# Replacing residues in a nanobody against a bacterial protein

The starting design is a nanobody directed at a bacterial putative restriction endonuclease domain-containing protein. All structures and outcomes here are computed predictions, not measurements.

Starting nanobody: QVQLQESGGGLVQAGGSLRLSCTTSGLTSSLSVISWFRQAPGEEREFVGAINIKLGLTDYADSVKGRFTISRDNAKNTFYLQMNSLKTEDTAVYYCAARDKSSHGGRDAVNYWGQGTQVTVSS

Target: MAYFDVAPDLVVEVLSPDDRAVDLNQKLREYFEIGVHLVWVADPEARVVSAYRSLTDIREFDASATLPGDDVLPGFEVAVGSLFEE

This is the structural model for those sequences.
């Protein structure tokens, strides 16, 4: 191997009305298999962001909550409701 | 408030199968993960497996992979632990556990515990 790939620390998925759960499931499996540390799944219809640290370690942030960057984006935070305003 | 009640424990011969049930009640829409843990006499409680309620994704301890399966019924109030190819070392009290959507802390972060159900595997 001429070089090493490093998995991203953070992946963001934004759901559309046509997305299917089985497709998201497969993406999440693949991300954690390659070593992604954090996946944010934004659902504009539900107005929530779900933060995955593994397939079964999930924290949900609704529109009234603040989404932190934690160790991945130090100092970053955003009001979840503001992400879905038009 | 969430309540969890296990059932289905009992005595089974090695190589046999048993299905445990965990019935959930109360404010169950707040839950993100259902997990199973077990504790043998004199041992610490150990993780067995978990299911992501929203997506149905599962994860298991290495000691039970390929033998145990977590699933959910159509009413979505009951979760199952199907245990196949049972070994004497699977003997333990099995606990159903649940996690709130807003909680964090990995596999061992549990907000609610059931009472436990005994599984005894005889040789």
């Amino acid at each position: 191997m001429a070089y090493f790939d490093v998995a991203p620390d953070l992946v963001v998925e934004v759901l559309s009305p046509d997305d299917r759960a089985v497709d998201l499931n497969q993406k999440l499996r693949e991300y954690f298999e390659i070593g992604v540390h954090l996946v944010w799944v934004a659902d504009p219809e539900a107005r929530v962001v779900s933060a995955y640290r593994s397939l079964t370690d999930i924290r949900e942030f609704d529109a009234s909550a603040t989404l932190p960057g934690d160790d991945v984006l130090p100092g970053f935070e955003v009001a979840v409701g503001s992400l879905f305003e038009e | 408030q969430v309540q969890l009640q296990e059932s289905g424990g009992g005595l089974v011969q090695a190589g046999g199968s048993l299905r445990l049930s965990c019935t959930t009640s109360g404010l169950t829409s707040s839950l993100s993960v259902i997990s199973w843990f077990r504790q043998a006499p004199g041992e610490e409680r150990e993780f067995v497996g978990a299911i992501n309620i929203k997506l149905g994704l599962t994860d298991y301890a290495d000691s039970v992979k390929g033998r145990f399966t977590i699933s959910r019924d159509n009413a979505k109030n009951t979760f199952y632990l199907q245990m196949n190819s049972l070994k004497t070392e699977d003997t333990a009290v099995y606990y159903c556990a649940a996690r709130d959507k807003s909680s964090h802390g990995g596999r061992d972060a549990v907000n609610y515990w059931g009472q436990g159900t005994q599984v005894t595997v005889s040789s």

Numbering is sequential along each chain, not by antibody convention. In CDR1, Val33 rests on target Thr56. In CDR2, Leu55 and Leu57 lie against the target helix spanning Leu24 to Arg29. CDR3 follows the target strand from Asp57 to Glu60, with binder Arg99 forming a salt bridge to target Asp57.

## V33K and L55G

Binder Val33 meets target Thr56, while binder Leu55 touches target Leu24, Asn25 and Tyr52. Is this mutant worth synthesizing for tighter binding?

No, it is predicted to bind far worse. No reliable pose emerges; lysine may crowd the interface, and glycine removes a hydrophobic contact.

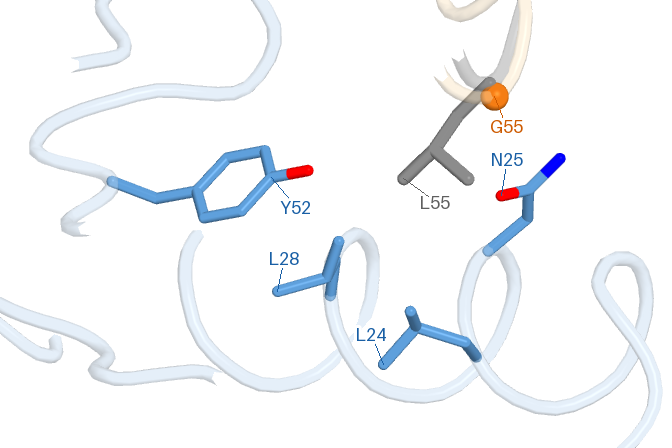
L55G overlaid on the parent pose near target Leu24, Asn25 and Tyr52, with the old residue gray, the new orange and the target blue. Here and below, any dashes link polar atoms that lie close in one sampled model; some don't hold up in repeat predictions, and the text doesn't count them.

## V33T and H104P

Binder Val33 leans on target Thr56, and His104 in CDR3 hydrogen-bonds to target Arg59. Should you worry that these replacements might wreck binding?

No, they are expected to enhance it, and this mutant becomes the parent sequence. Thr33, similar to valine in shape, hydrogen-bonds to the backbone of target Thr56, while Pro104 only rests against target Arg59. The new bond may help, though neither replacement is isolated.

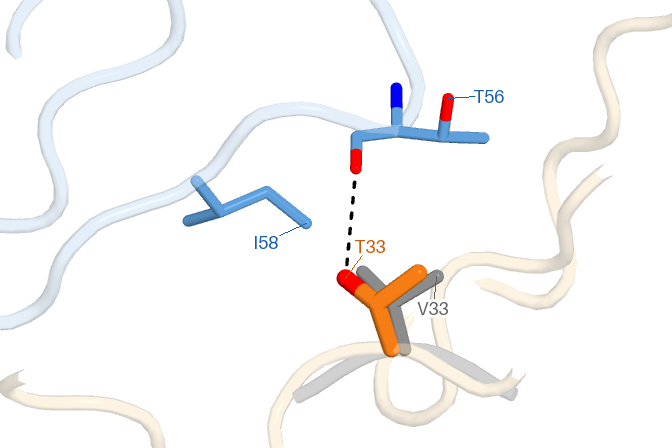
V33T beside target Thr56 and Ile58.

## S32I, S102T and G105F

Binder Ser32 in CDR1 grazes target Ile58. In CDR3, the Ser102 backbone hydrogen-bonds to target Arg59, and Gly105 brushes target Asp57. Is binding now stronger or weaker?

Stronger, by prediction, and all three join the parent sequence. Ile32 presses on target Ile58, and Phe105 covers target Ala51, Arg53 and Asp57 through Arg59. Thr102 lets go, but binder Ser103 takes over its bond, and binder Lys101 pairs with target Asp62. Burying more strand surface probably helps.

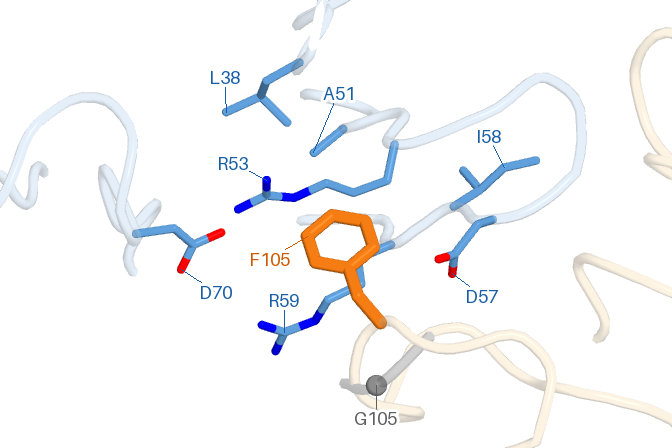
G105F among target Ala51, Arg53, Asp57, Ile58 and Arg59.

## A50S, L55W and P104V

Ala50 in CDR2 touches target Thr56, binder Leu55 meets target Leu24, Asn25 and Tyr52, and binder Pro104 skims target Arg59. Does this mutant improve on the parent sequence?

No, it is modelled as a large step backward. Ser50 and Trp55 hydrogen-bond to target Thr56 and Tyr52 respectively, and Val104 stays peripheral. But binder Leu57 loses target Leu28 and Arg29, perhaps displaced by the bulky tryptophan.

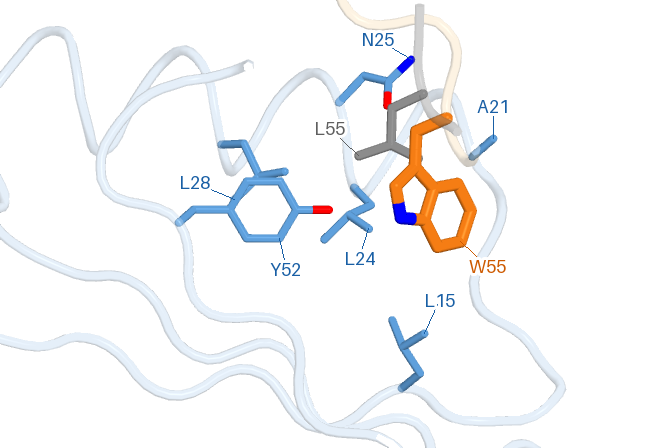
L55W near target Leu15, Ala21, Leu24 and Tyr52.

## S30I, F105G and V110K

Binder Phe105 covers the target strands, while Ser30 in CDR1 and Val110 in CDR3 have no lasting contact. Does this mutant hold on as well as before?

No, its predicted hold is far weaker. The pose shifts, Gly105 merely grazes target Ser64 and Ala65, and Ile30 and Lys110 find no partner. Losing the ring is a plausible cause, though the other replacements may contribute.

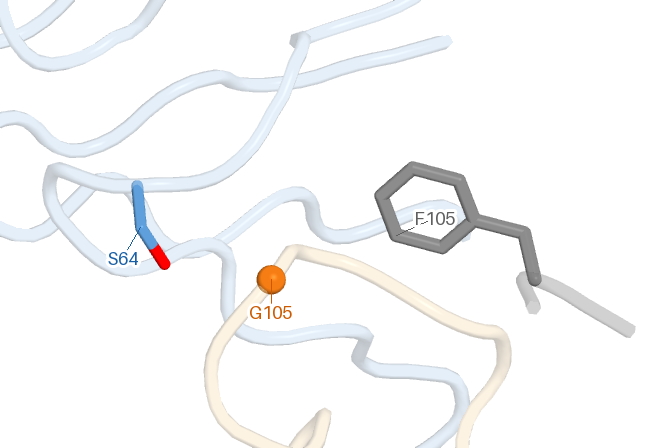
F105G near target Ser64, with the parent overlaid on the new pose.

## L55W and G106N

Binder Leu55 sits against the target helix and Tyr52, and the Gly106 backbone in CDR3 hydrogen-bonds to target Asp57. Which describes this mutant, a stronger binder or a weaker one?

A much weaker one, as computed. Asn106 keeps the backbone bond. Trp55 again bonds to target Tyr52 while binder Leu57 loses target Leu28 and Arg29, reinforcing the suspicion that tryptophan is too large.

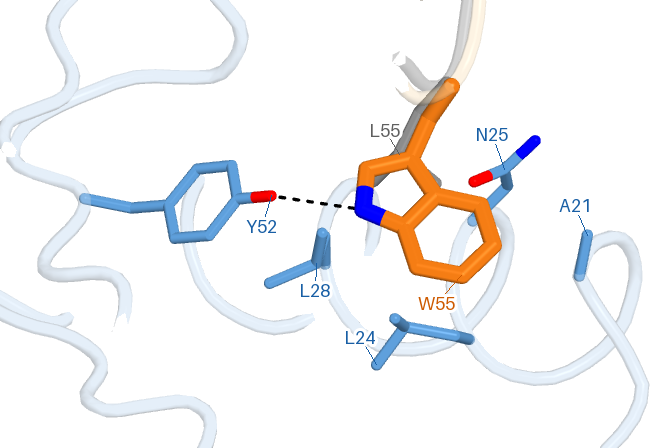
L55W near target Ala21, Leu24 and Tyr52.

## F105D and R107H

Binder Phe105 lies across the target strands, and nearby Arg107 brushes target Asp57. Is this mutant worth making for a tighter grip?

No, predicted binding is far worse. Neither new residue keeps contact, and bonds to target Thr56 and Asp62 disappear. Aspartate lacks the ring's surface and may be repelled by target Asp57.

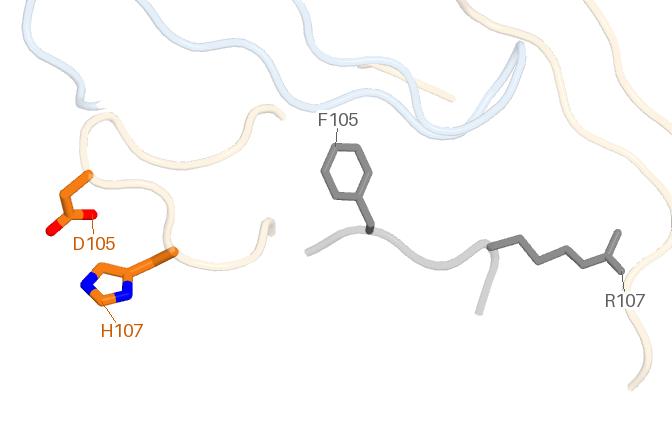
F105D and R107H, with the parent overlaid on the new pose.

## V110K and N111M

Neither Val110 nor Asn111 in CDR3 steadily touches the target. Is there reason to fear replacing them?

Yes, binding is predicted to worsen sharply, with no dependable pose. Direct contacts do not explain this; these residues may support the loop's shape.

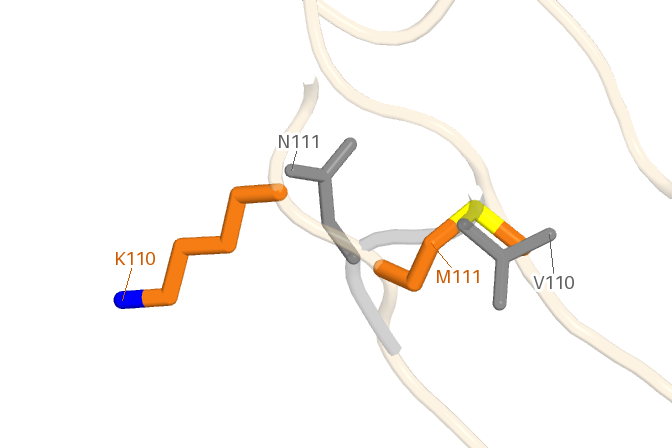
V110K and N111M overlaid on the parent pose.

## T33R and F105I

Binder Thr33 bonds to the backbone of target Thr56, and binder Phe105 spans the target strands. Which word fits this mutant's binding, stronger or weaker?

Weaker, by a wide predicted margin, and no convincing pose forms. Arginine may be too long for threonine's place, and branched isoleucine may imitate a flat ring poorly.

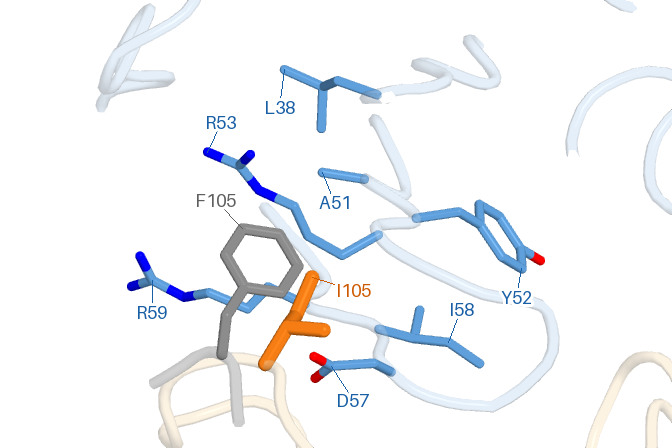
F105I overlaid on the parent pose near target Ala51, Arg53 and Arg59.

## L55K and D59Q

In CDR2, Leu55 contacts target Leu24, Asn25 and Tyr52, while Asp59 skims target Ser54 through Thr56. Is this mutant an improvement?

No, the prediction is a major setback, without a trustworthy pose. Lysine's charge may suit the hydrophobic patch poorly, but its effect cannot be separated from glutamine's.

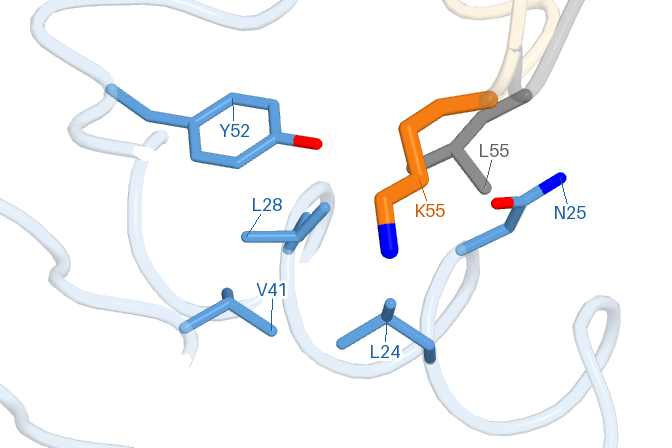
L55K overlaid on the parent pose near target Leu24, Asn25 and Tyr52.

## D108Y and A109N

Asp108 and Ala109 in CDR3 make no sustained target contact. Does this mutant grip as well as the parent sequence?

Yes, and it is predicted to do better, so both replacements are kept. Neither new residue engages the target, so contacts leave the gain unexplained.

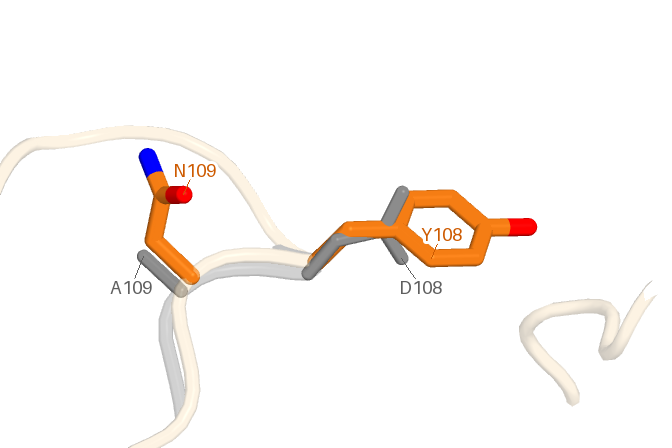
D108Y and A109N on the binder.

## S103A, G106N and R107N

The backbones of binder Ser103 and Gly106 bond to target Arg59 and Asp57 respectively, and binder Arg107 grazes the latter. Is this a stronger binder or a weaker one?

A weaker one, as modelled. Asn106 keeps its bond and Asn107 stays marginal, but Ala103 loses its bond, as does binder Lys101 with target Glu60. The loop may align less well with the strand.

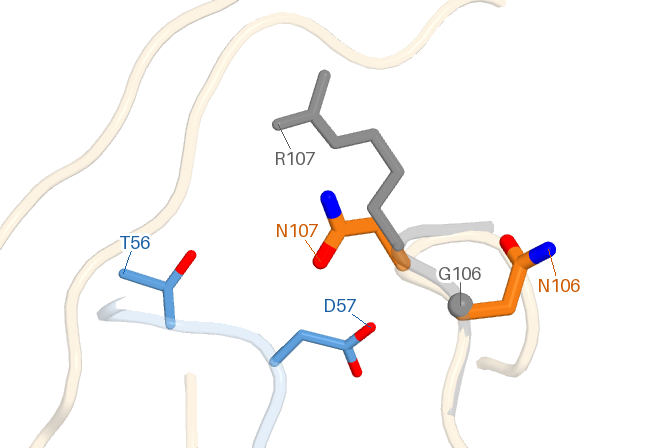
G106N and R107N beside target Thr56 and Asp57.

## F105R and G106L

Binder Phe105 touches a patch including target Arg53 and Arg59, and binder Gly106 bonds to target Asp57. Does this mutant merit synthesis?

No, it is expected to bind far worse, and no clear pose appears. The target arginines may repel Arg105, while leucine may restrict the loop.

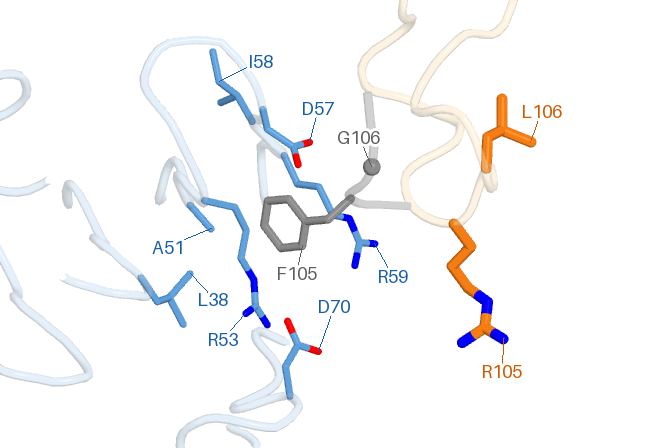
F105R and G106L overlaid on the parent pose near target Arg53, Asp57 and Arg59.

## I32V and D59E

Binder Ile32 rests on target Ile58, and binder Asp59 on target Thr56. Should these replacements worry you?

No, predicted binding improves, and both enter the parent sequence. Val32 still touches target Ile58. Glu59 hydrogen-bonds to target Ser54 and Thr56 and to the backbone of target Leu55 and Thr56. Its extra carbon probably supplies the reach, though Val32 may share the credit.

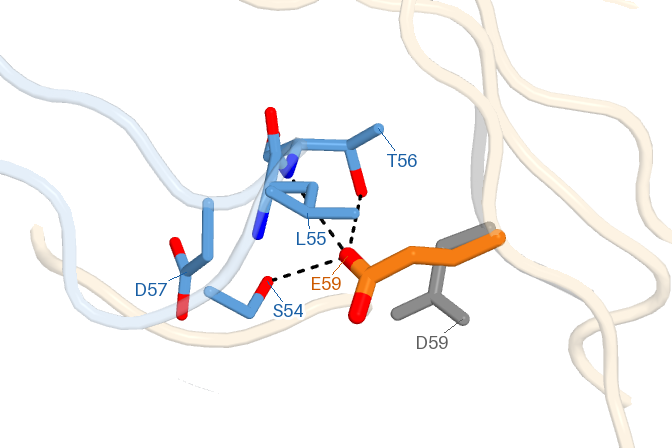
D59E beside target Ser54, Leu55 and Thr56.

## L57V and F105L

Binder Leu57 contacts target Asn25, Leu28, Arg29 and Leu55, while binder Phe105 covers the strands. Does binding come out stronger or weaker?

Far weaker, in the prediction. Val57 retains only target Leu55, apparently too short to reach the helix. Leu105 touches the same residues as the ring, though perhaps less fully.

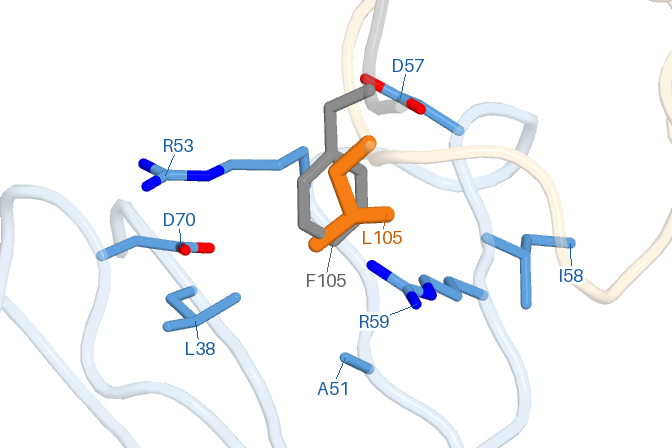
F105L among target Ala51, Arg53, Asp57, Ile58 and Arg59.

## I51Y and T102E

Ile51 in CDR2 grazes target Thr56, and binder Thr102 grazes target Arg59. Does this mutant beat the parent sequence?

No, it is predicted to be about on par, and neither replacement is kept. Tyr51 and Glu102 remain just as peripheral, which probably explains the tolerance.

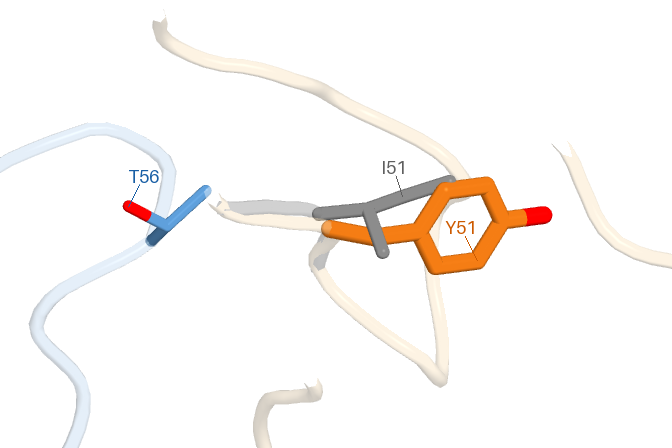
I51Y near target Thr56.

## L55D and F105N

Binder Leu55 touches target Leu24 and Asn25, and binder Phe105 lies over the strands. Does this mutant keep its hold?

No, it is predicted to hold on less well. Asn105 hydrogen-bonds to target Ala51 and Asp57, but Asp55 touches only target Asn25, and binder Val32 and Leu57 lose target Ile58 and Leu28 respectively. The polar bonds seem to repay only part of the lost packing.

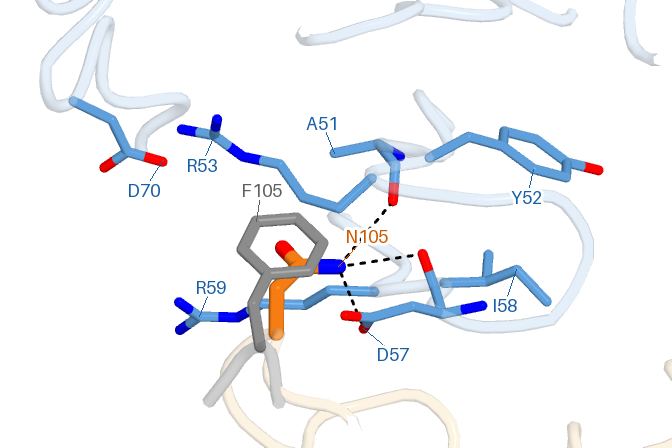
F105N near target Ala51, Arg53 and Asp57.

## What does this target want from a binder?

The best design carries S32V, V33T, D59E, S102T, H104P, G105F, D108Y and A109N. It is predicted to bind far better than the start, with a confidently modelled interface.

Its sequence: QVQLQESGGGLVQAGGSLRLSCTTSGLTSSLVTISWFRQAPGEEREFVGAINIKLGLTEYADSVKGRFTISRDNAKNTFYLQMNSLKTEDTAVYYCAARDKTSPFGRYNVNYWGQGTQVTVSS

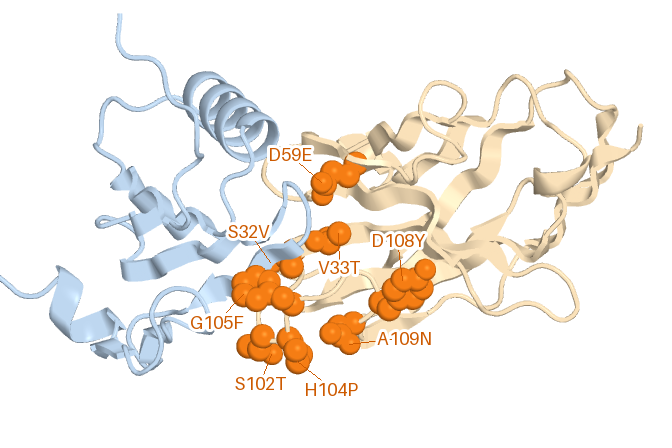
The final complex, with the target pale blue, the binder pale orange and changed side chains as orange spheres.

The predictions favor two hydrophobic anchors on the binder: Leu55 and Leu57 against the target helix, and Phe105 across the strands, supported by valine or isoleucine at 32. Around the target's Leu55–Thr56 loop, they favor hydrogen-bonding side chains of suitable reach: binder Thr33, Asn52 and Glu59. Along the adjoining strand, the best design keeps binder Arg99's salt bridge and backbone bonds from binder Lys101, Ser103 and Gly106.

Because replacements come in groups, individual blame is uncertain. Still, the predictions disfavor long cationic residues at binder position 33; tiny, bulky or charged ones at 55; shortening 57; removing the ring at 105; and replacing Gly106. Binder positions 110 and 111 also deserve caution, despite making no steady contact.